Client: The target is an HTH cro/C1-type domain-containing protein from Actinomycetes, possibly just one domain of it.

Its sequence is: MSDPEAPASPHPWEQQRQAMGAFIRHQRELANMSLRQLSQVTRISNAYLSQIERGMHDPTVRVLLQIGDALHLSLEEMLQKAEETQGAEDSVLSVEAAIAADTVLTTEEKKALLAVYRTYVSAHA

The starting design, a 70-residue minibinder, is: SEEEEIEELRELAPRLARLLRYLFRKYAASGGGKSSEAKIIARHIVFYSYFLIQALRELAERRARAAASN

Modelled complex:
């Protein structure tokens, strides 16, 4: 019998890994950078970056920081904005509805977002 | 040092969790799937959620390694 979704298995996170790789590629292309240029800035090999972008490797936190810095995804700026912004405690229930109703995201992107959100909510239950 | 790496990861993970909470709220406020802004936010959520997953995995690995040295 098939495993009922092996817990913490690569299967549920494979889509997340592939979405992360696609995000990195998209941001690199928006910045008009080749893989070679990103490799030179980050000092990560071209082959390894290609594998990350194709969702074939799980990069470490250090590698993710290096890539983010090179692509001007300033984690510190984003964290500062999150800590400065004070919103009303809007219903968390609206997040799943917003994802489900989305007409711009692909089915795979929706699955990745739902998986992340449900994991986050479950950790805080 | 190993202890310094553990402390850095321990401090980073809750900051990433707070960032994700902020991004999910911004995503909902932008109209969800009805705007290109929402899609940009959703892509950032994917990136930073993966970032959090890797931070938690690496923290667990380093703690296990440190415990095994006893």
């Amino acid at each position: 019998m098939s495993d009922p979704e092996a817990p913490a298995s690569p299967h549920p996170w494979e889509q997340q890994r592939q979405a992360m790789g696609a995000f990195i590629r998209h941001q690199r292309e928006l910045a008009n950078m080749s893989l070679r240029q990103l490799s030179q800035v980050t000092r990560i090999s071209n082959a390894y970056l290609s594998q990350i972008e194709r969702g074939m490797h799980d990069p470490t936190v250090r590698v993710l920081l290096q890539i983010g810095d090179a692509l001007h995804l300033s984690l510190e700026e984003m964290l500062q904005k999150a800590e400065e912004t004070q919103g009303a405690e809007d219903s968390v229930l609206s997040v799943e509805a917003a994802i489900a109703a989305d007409t711009v995201l692909t089915t795979e992107e929706k699955k990745a977002l739902l998986a992340v959100y449900r994991t986050y909510v479950s950790a805080h239950a | 040092s190993e202890e310094e790496e553990i402390e850095e990861l321990r401090e980073l993970a809750p900051r990433l969790a707070r960032l994700l909470r902020y991004l999910f709220r911004k995503y909902a406020a932008s109209g969800g799937g009805k705007s290109s802004e929402a899609k940009i936010i959703a892509r950032h959520i994917v990136f930073y959620s993966y970032f959090l997953i890797q931070a938690l995995r690496e923290l667990a690995e380093r703690r296990a390694r440190a415990a095994a040295s006893n």

What is the site like?

Consultant: It is mostly helical. The binder's second helix lies against nonpolar target residues such as M20, F23 and L64 and reaches the loop from D58 to T60, while its first helix meets target L75, L79 and Y120. All structures and outcomes here are computed predictions, with nothing measured. Each variant is compared with the parent, the best design so far.

Client: What does Q54D do in the binder's second helix?

Consultant: Its predicted effect is strongly negative. Binder Q54 hydrogen-bonds to the backbone of target P59 and rests against L64. The variant cannot be placed reliably, but aspartate is shorter and cannot donate that hydrogen bond, which may explain the loss.

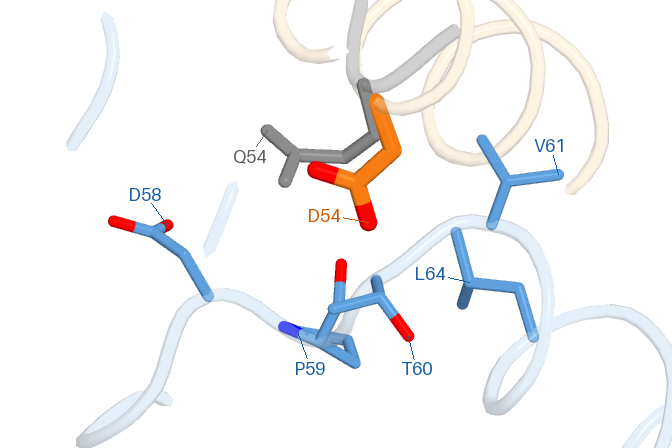
Q54D laid onto the parent's pose, with the old side chain gray, the new one orange, and target D58, P59, T60, V61 and L64 blue. These views use one predicted model apiece and draw its polar contacts as dashes; the text goes by what most predictions agree on, which may be fewer bonds.

Client: And E58F, a turn further along?

Consultant: The prediction is strongly negative here too. Binder E58 accepts a hydrogen bond from the backbone of target V61, which a phenylalanine ring cannot replace. That is a plausible cost, though no dependable pose emerges to confirm it.

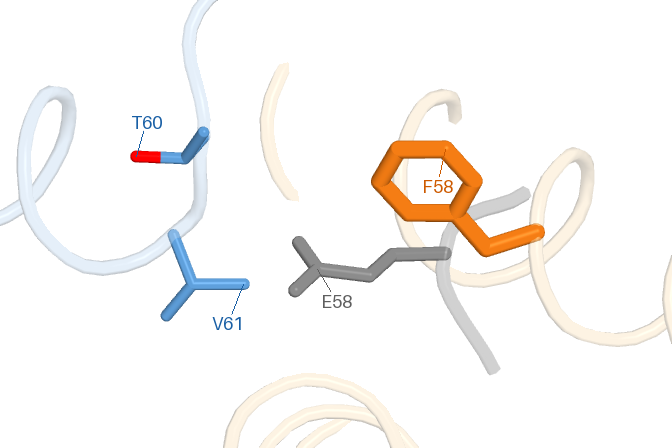
E58F beside target T60 and V61.

Client: What about Y22S/F47H, one edit in each helix?

Consultant: The pair has a large negative predicted effect. In the parent, Y22 lies against target A82 and T85, and F47 against F23, I24 and L73. Both replacements offer less nonpolar surface, but the variant's placement is uncertain and neither edit can be blamed alone.

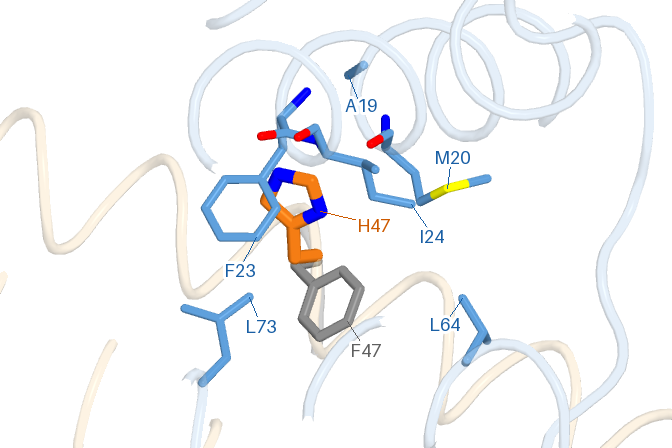
F47H laid onto the parent's pose, with target A19, M20, F23, I24, L64 and L73.

Client: How does A55M fare?

Consultant: Its predicted effect is negative. Binder A55, in the second helix, only grazes target V61. There may be too little room for methionine, although without a trustworthy pose that remains a guess.

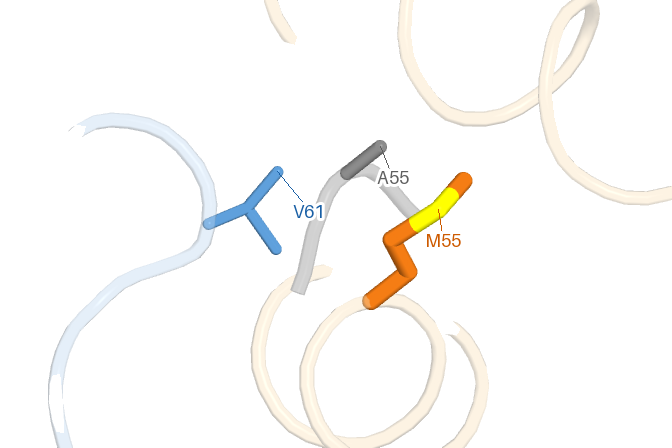
A55M next to target V61.

Client: What happens with F51A?

Consultant: The predicted effect is strongly positive, and this variant becomes the parent. Binder F51 presses on target V61, L64 and L65 from the second helix, whereas alanine just brushes V61 and L64. In the first helix, L12 now reaches target V61 and L65 and L19 reaches L75, while L9 leaves V61. Removing the ring may let the helices settle into a better fit.

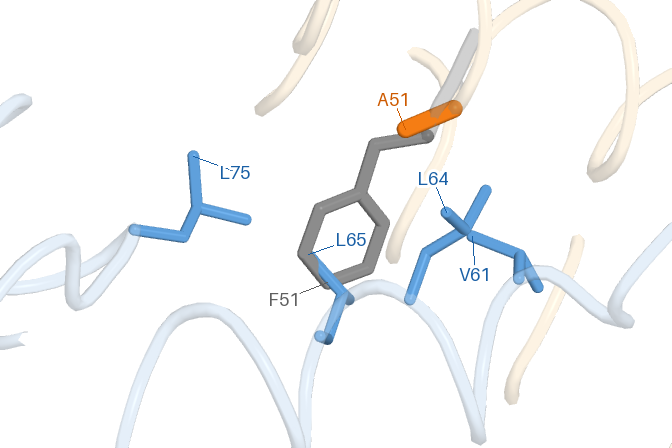
F51A with target V61, L64, L65 and L75.

Client: And F47W on that parent?

Consultant: It comes out strongly negative in the prediction. Tryptophan keeps phenylalanine's contacts with target F23, I24 and L64 and adds Q27, I67, G68 and L73. However, binder Y50 loses target Q16 and R17, and binder L19 loses L75. The larger ring seems to gain local contact at the expense of the fit elsewhere.

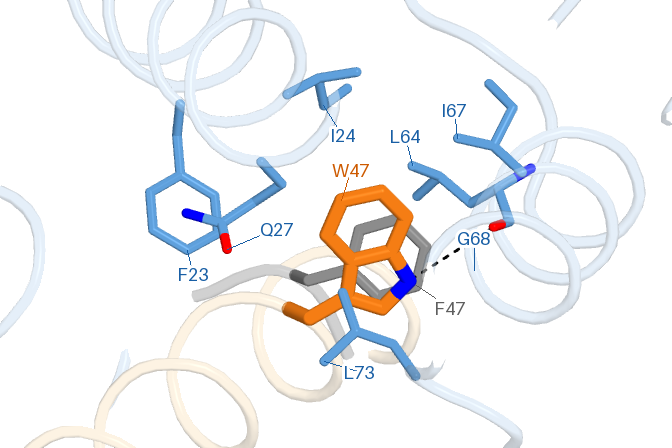
F47W among target F23, I24, Q27, L64, I67, G68 and L73.

Client: What does A28S/E58Q give?

Consultant: A large negative predicted effect. Binder residue 28 stays at the fringe near target A98, and Q58 keeps both the contact with target T60 and the hydrogen bond to V61's backbone. The contacts don't explain this result. Glutamate's charge may matter, but the edits are not separated.

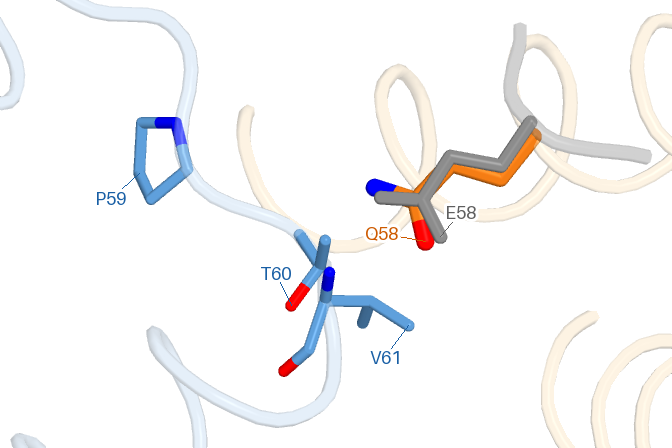
E58Q with target P59, T60 and V61.

Client: How about R25N/E58K?

Consultant: Together they are predicted to be strongly negative. Binder residue 25 only skims the target before and after. K58 lets go of target T60 and V61, and binder E5 loses its salt bridge to target R62. Lysine cannot accept the backbone hydrogen bond, a likely cost, though R25N may contribute.

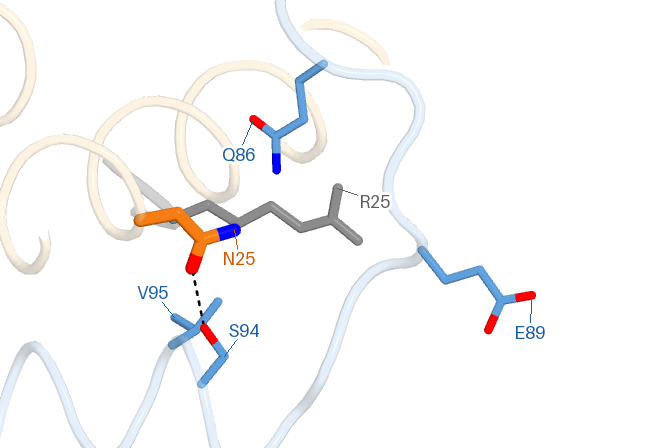
R25N near target Q86, E89, S94 and V95.

Client: And I53D/E58S?

Consultant: The predicted effect is negative. Binder I53 sits against target W13 and V116, whereas aspartate merely grazes H11. S58 has no lasting contact, and binder Q54 loses its hydrogen bond to target P59. Either a charge in a nonpolar spot or a looser hold around the target loop could be responsible.

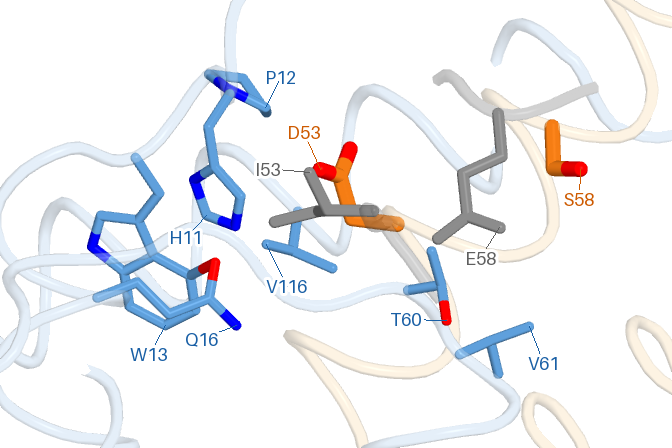
I53D/E58S with target H11, P12, W13, Q16, T60, V61 and V116.

Client: In the first helix, what does R15M do?

Consultant: That edit has a negative predicted effect. Methionine preserves the contact with target L79 but gives up the salt bridge to E76. Although binder Y22 gains target K81 and T85, the charge pair appears to be worth more.

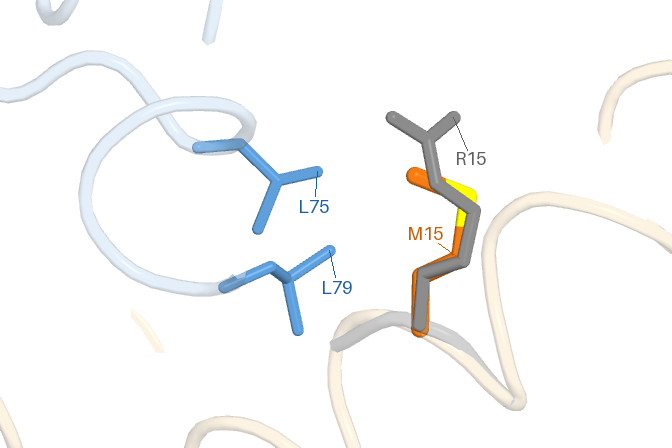
R15M with target L75 and L79, the parent binder laid onto the new pose.

Client: What about L12I/R21Q, in the same helix?

Consultant: The predicted effect is positive, so both edits join F51A in the parent. I12 keeps target L65 but drops V61, while binder residue 21 trades a glancing contact with target Y120 for packing against V95. Binder Y50 and Q54 also gain target W13. The benefit may lie in that subtle reseating, and neither edit can take sole credit.

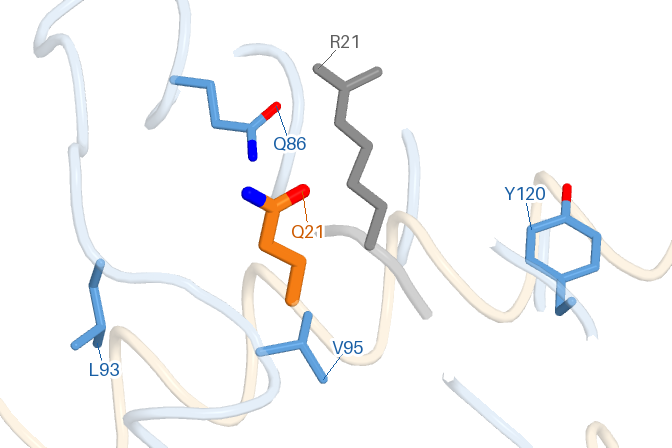
R21Q with target Q86, L93, V95 and Y120.

Client: How does Y50F/Q54Y compare?

Consultant: It is strongly negative in the prediction. Binder Y50 lies among target W13, Q16, R17, M20, P59 and L64 and hydrogen-bonds to D58. In the variant the binder shifts, leaving F50 against target A19, M20 and F23. Y54 bonds to target D58, replacing glutamine's bond to the P59 backbone, but that apparently cannot make up for the original arrangement.

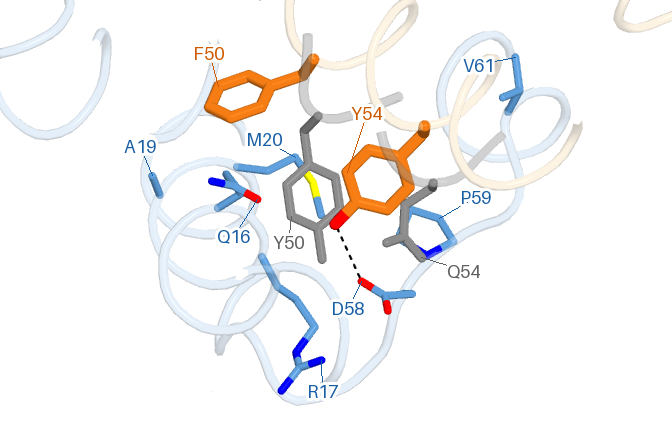
Y50F/Q54Y with target Q16, R17, A19, M20, D58, P59 and V61.

Client: And Y48R?

Consultant: Its predicted effect is large and negative. Binder Y48, in the second helix, leans on target M78 and hydrogen-bonds to the backbone of L73. The variant has no reliable placement, but a flexible, charged side chain probably suits this nonpolar patch poorly.

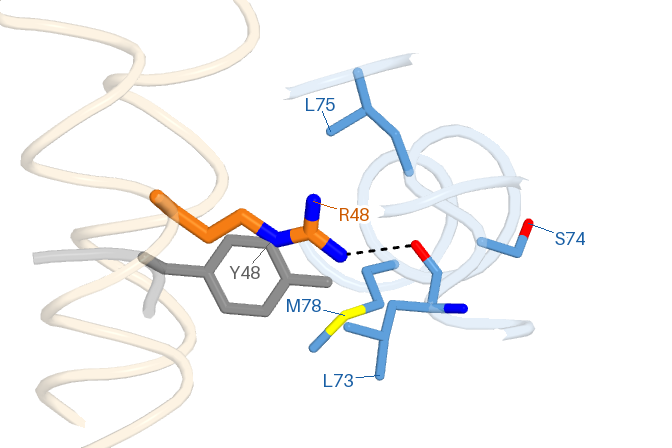
Y48R beside target L73, S74, L75 and M78.

Client: What comes of Y50F/I53A?

Consultant: A strongly negative predicted effect. F50 loses the hydrogen bond to target D58 and the contacts with W13 and P59. A53 still touches target W13 but no longer reaches V116, and the binder shifts. Both edits remove something that could help hold the helix in place, so this pair cannot apportion the loss.

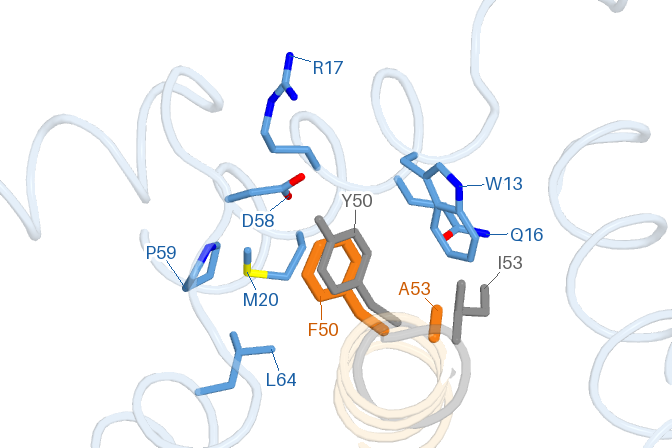
Y50F/I53A with target W13, Q16, R17, M20, D58, P59 and L64.

Client: What about R15K?

Consultant: The predicted effect is about neutral, and the parent stays. Like arginine, lysine forms a salt bridge with target E76 and lies against L75 and L79. Set beside R15M, this suggests that the position needs a positive charge more than arginine in particular.

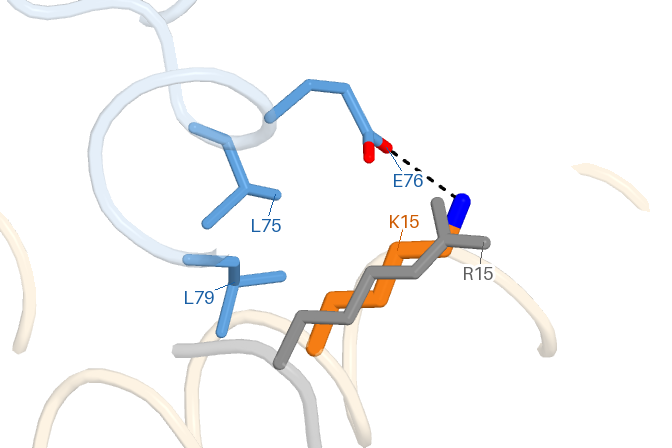
R15K with target L75, E76 and L79.

Client: And V46Q/Y48F?

Consultant: The prediction is essentially unchanged, so neither edit is carried forward. Q46 makes lighter contact with target A19 than valine does. F48 loses the backbone hydrogen bond but nestles against target L73, L75 and M78. Taken with Y48R, that suggests the ring matters more than its hydroxyl, though the paired edits could offset each other.

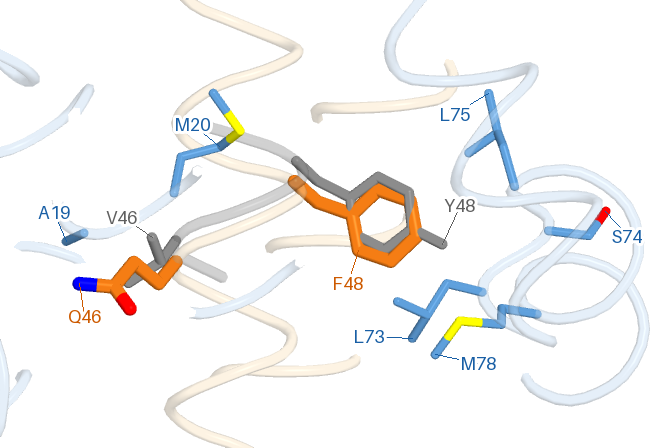
V46Q/Y48F with target A19, M20, L73, S74, L75 and M78.

Client: How does A17R/Q54Y do?

Consultant: Its predicted effect is strongly negative. Binder residue 17 touches target Y120 either way. Y54 again exchanges the bond to target P59's backbone for one to D58, and the binder moves, with I12 losing target L65 and L19 losing L75. The bulky tyrosine may drive that movement, but A17R cannot be excluded.

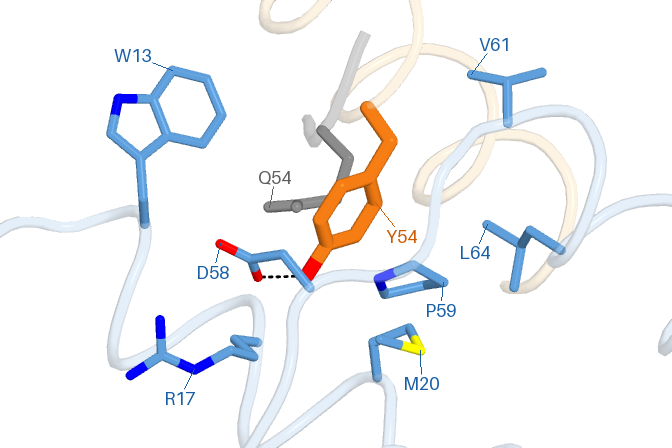
Q54Y with target W13, R17, M20, D58, P59, V61 and L64.

Client: What does Y50F do by itself?

Consultant: Alone, it has a large negative predicted effect. Without its hydroxyl, the ring loses the hydrogen bond to target D58, leaves W13, Q16, R17, P59 and L64, and lies against A19, M20 and F23. The hydroxyl probably holds the ring in position. This edit could therefore account for the earlier Y50F pairs, although that does not clear their partner edits.

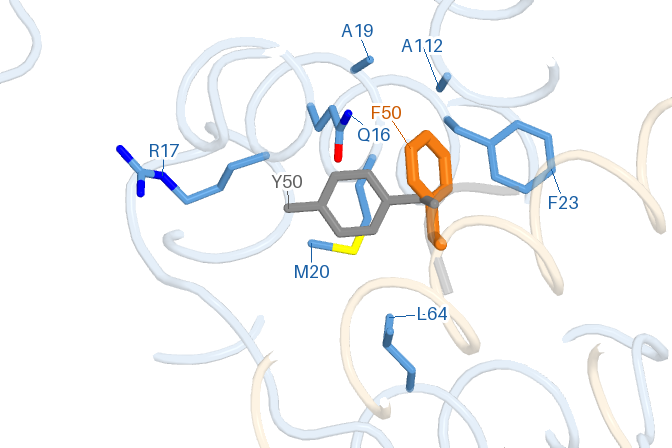
Y50F with target Q16, R17, A19, M20, F23, L64 and A112.

Client: Which design is best overall?

Consultant: The one carrying L12I/R21Q/F51A. Its predicted effect relative to the start is strongly positive, and its interface is modelled with confidence.

Its sequence is: SEEEEIEELREIAPRLARLLQYLFRKYAASGGGKSSEAKIIARHIVFYSYALIQALRELAERRARAAASN

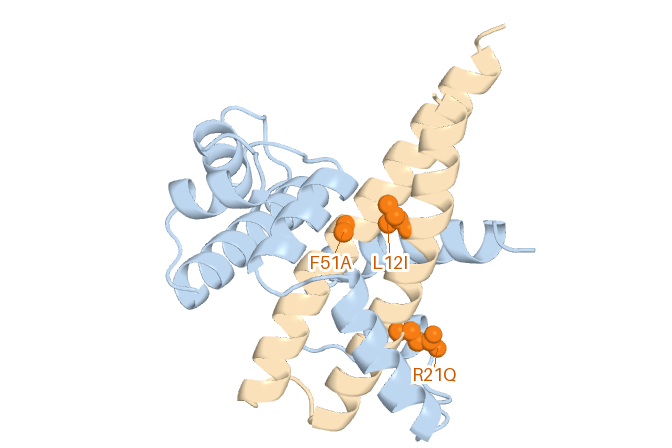
The whole final complex, with the target pale blue, the binder pale orange and the L12I/R21Q/F51A side chains as orange spheres.

Client: So what does this target want from a binder?

Consultant: The predictions favor a second helix with precise polar partners for the target loop and its edge: tyrosine at binder position 50 for target D58, glutamine at 54 for the P59 backbone, and glutamate at 58 for the V61 backbone. Around these they favor nonpolar side chains of suitable size: phenylalanine at 47 against target F23 and I24, an aromatic ring at 48 against M78, alanine at 51 and 55 near V61, and probably isoleucine at 53 against W13 and V116.

In the first helix, they favor arginine or lysine at 15 opposite target E76, with binder I12 and Q21 supported only as a pair. They argue against extra bulk at 47, 51 or 55, arginine at 48, losing the charge at 15, and trading away the hydrogen-bonding side chains at 50, 54 and 58, even by an edit as small as Y50F.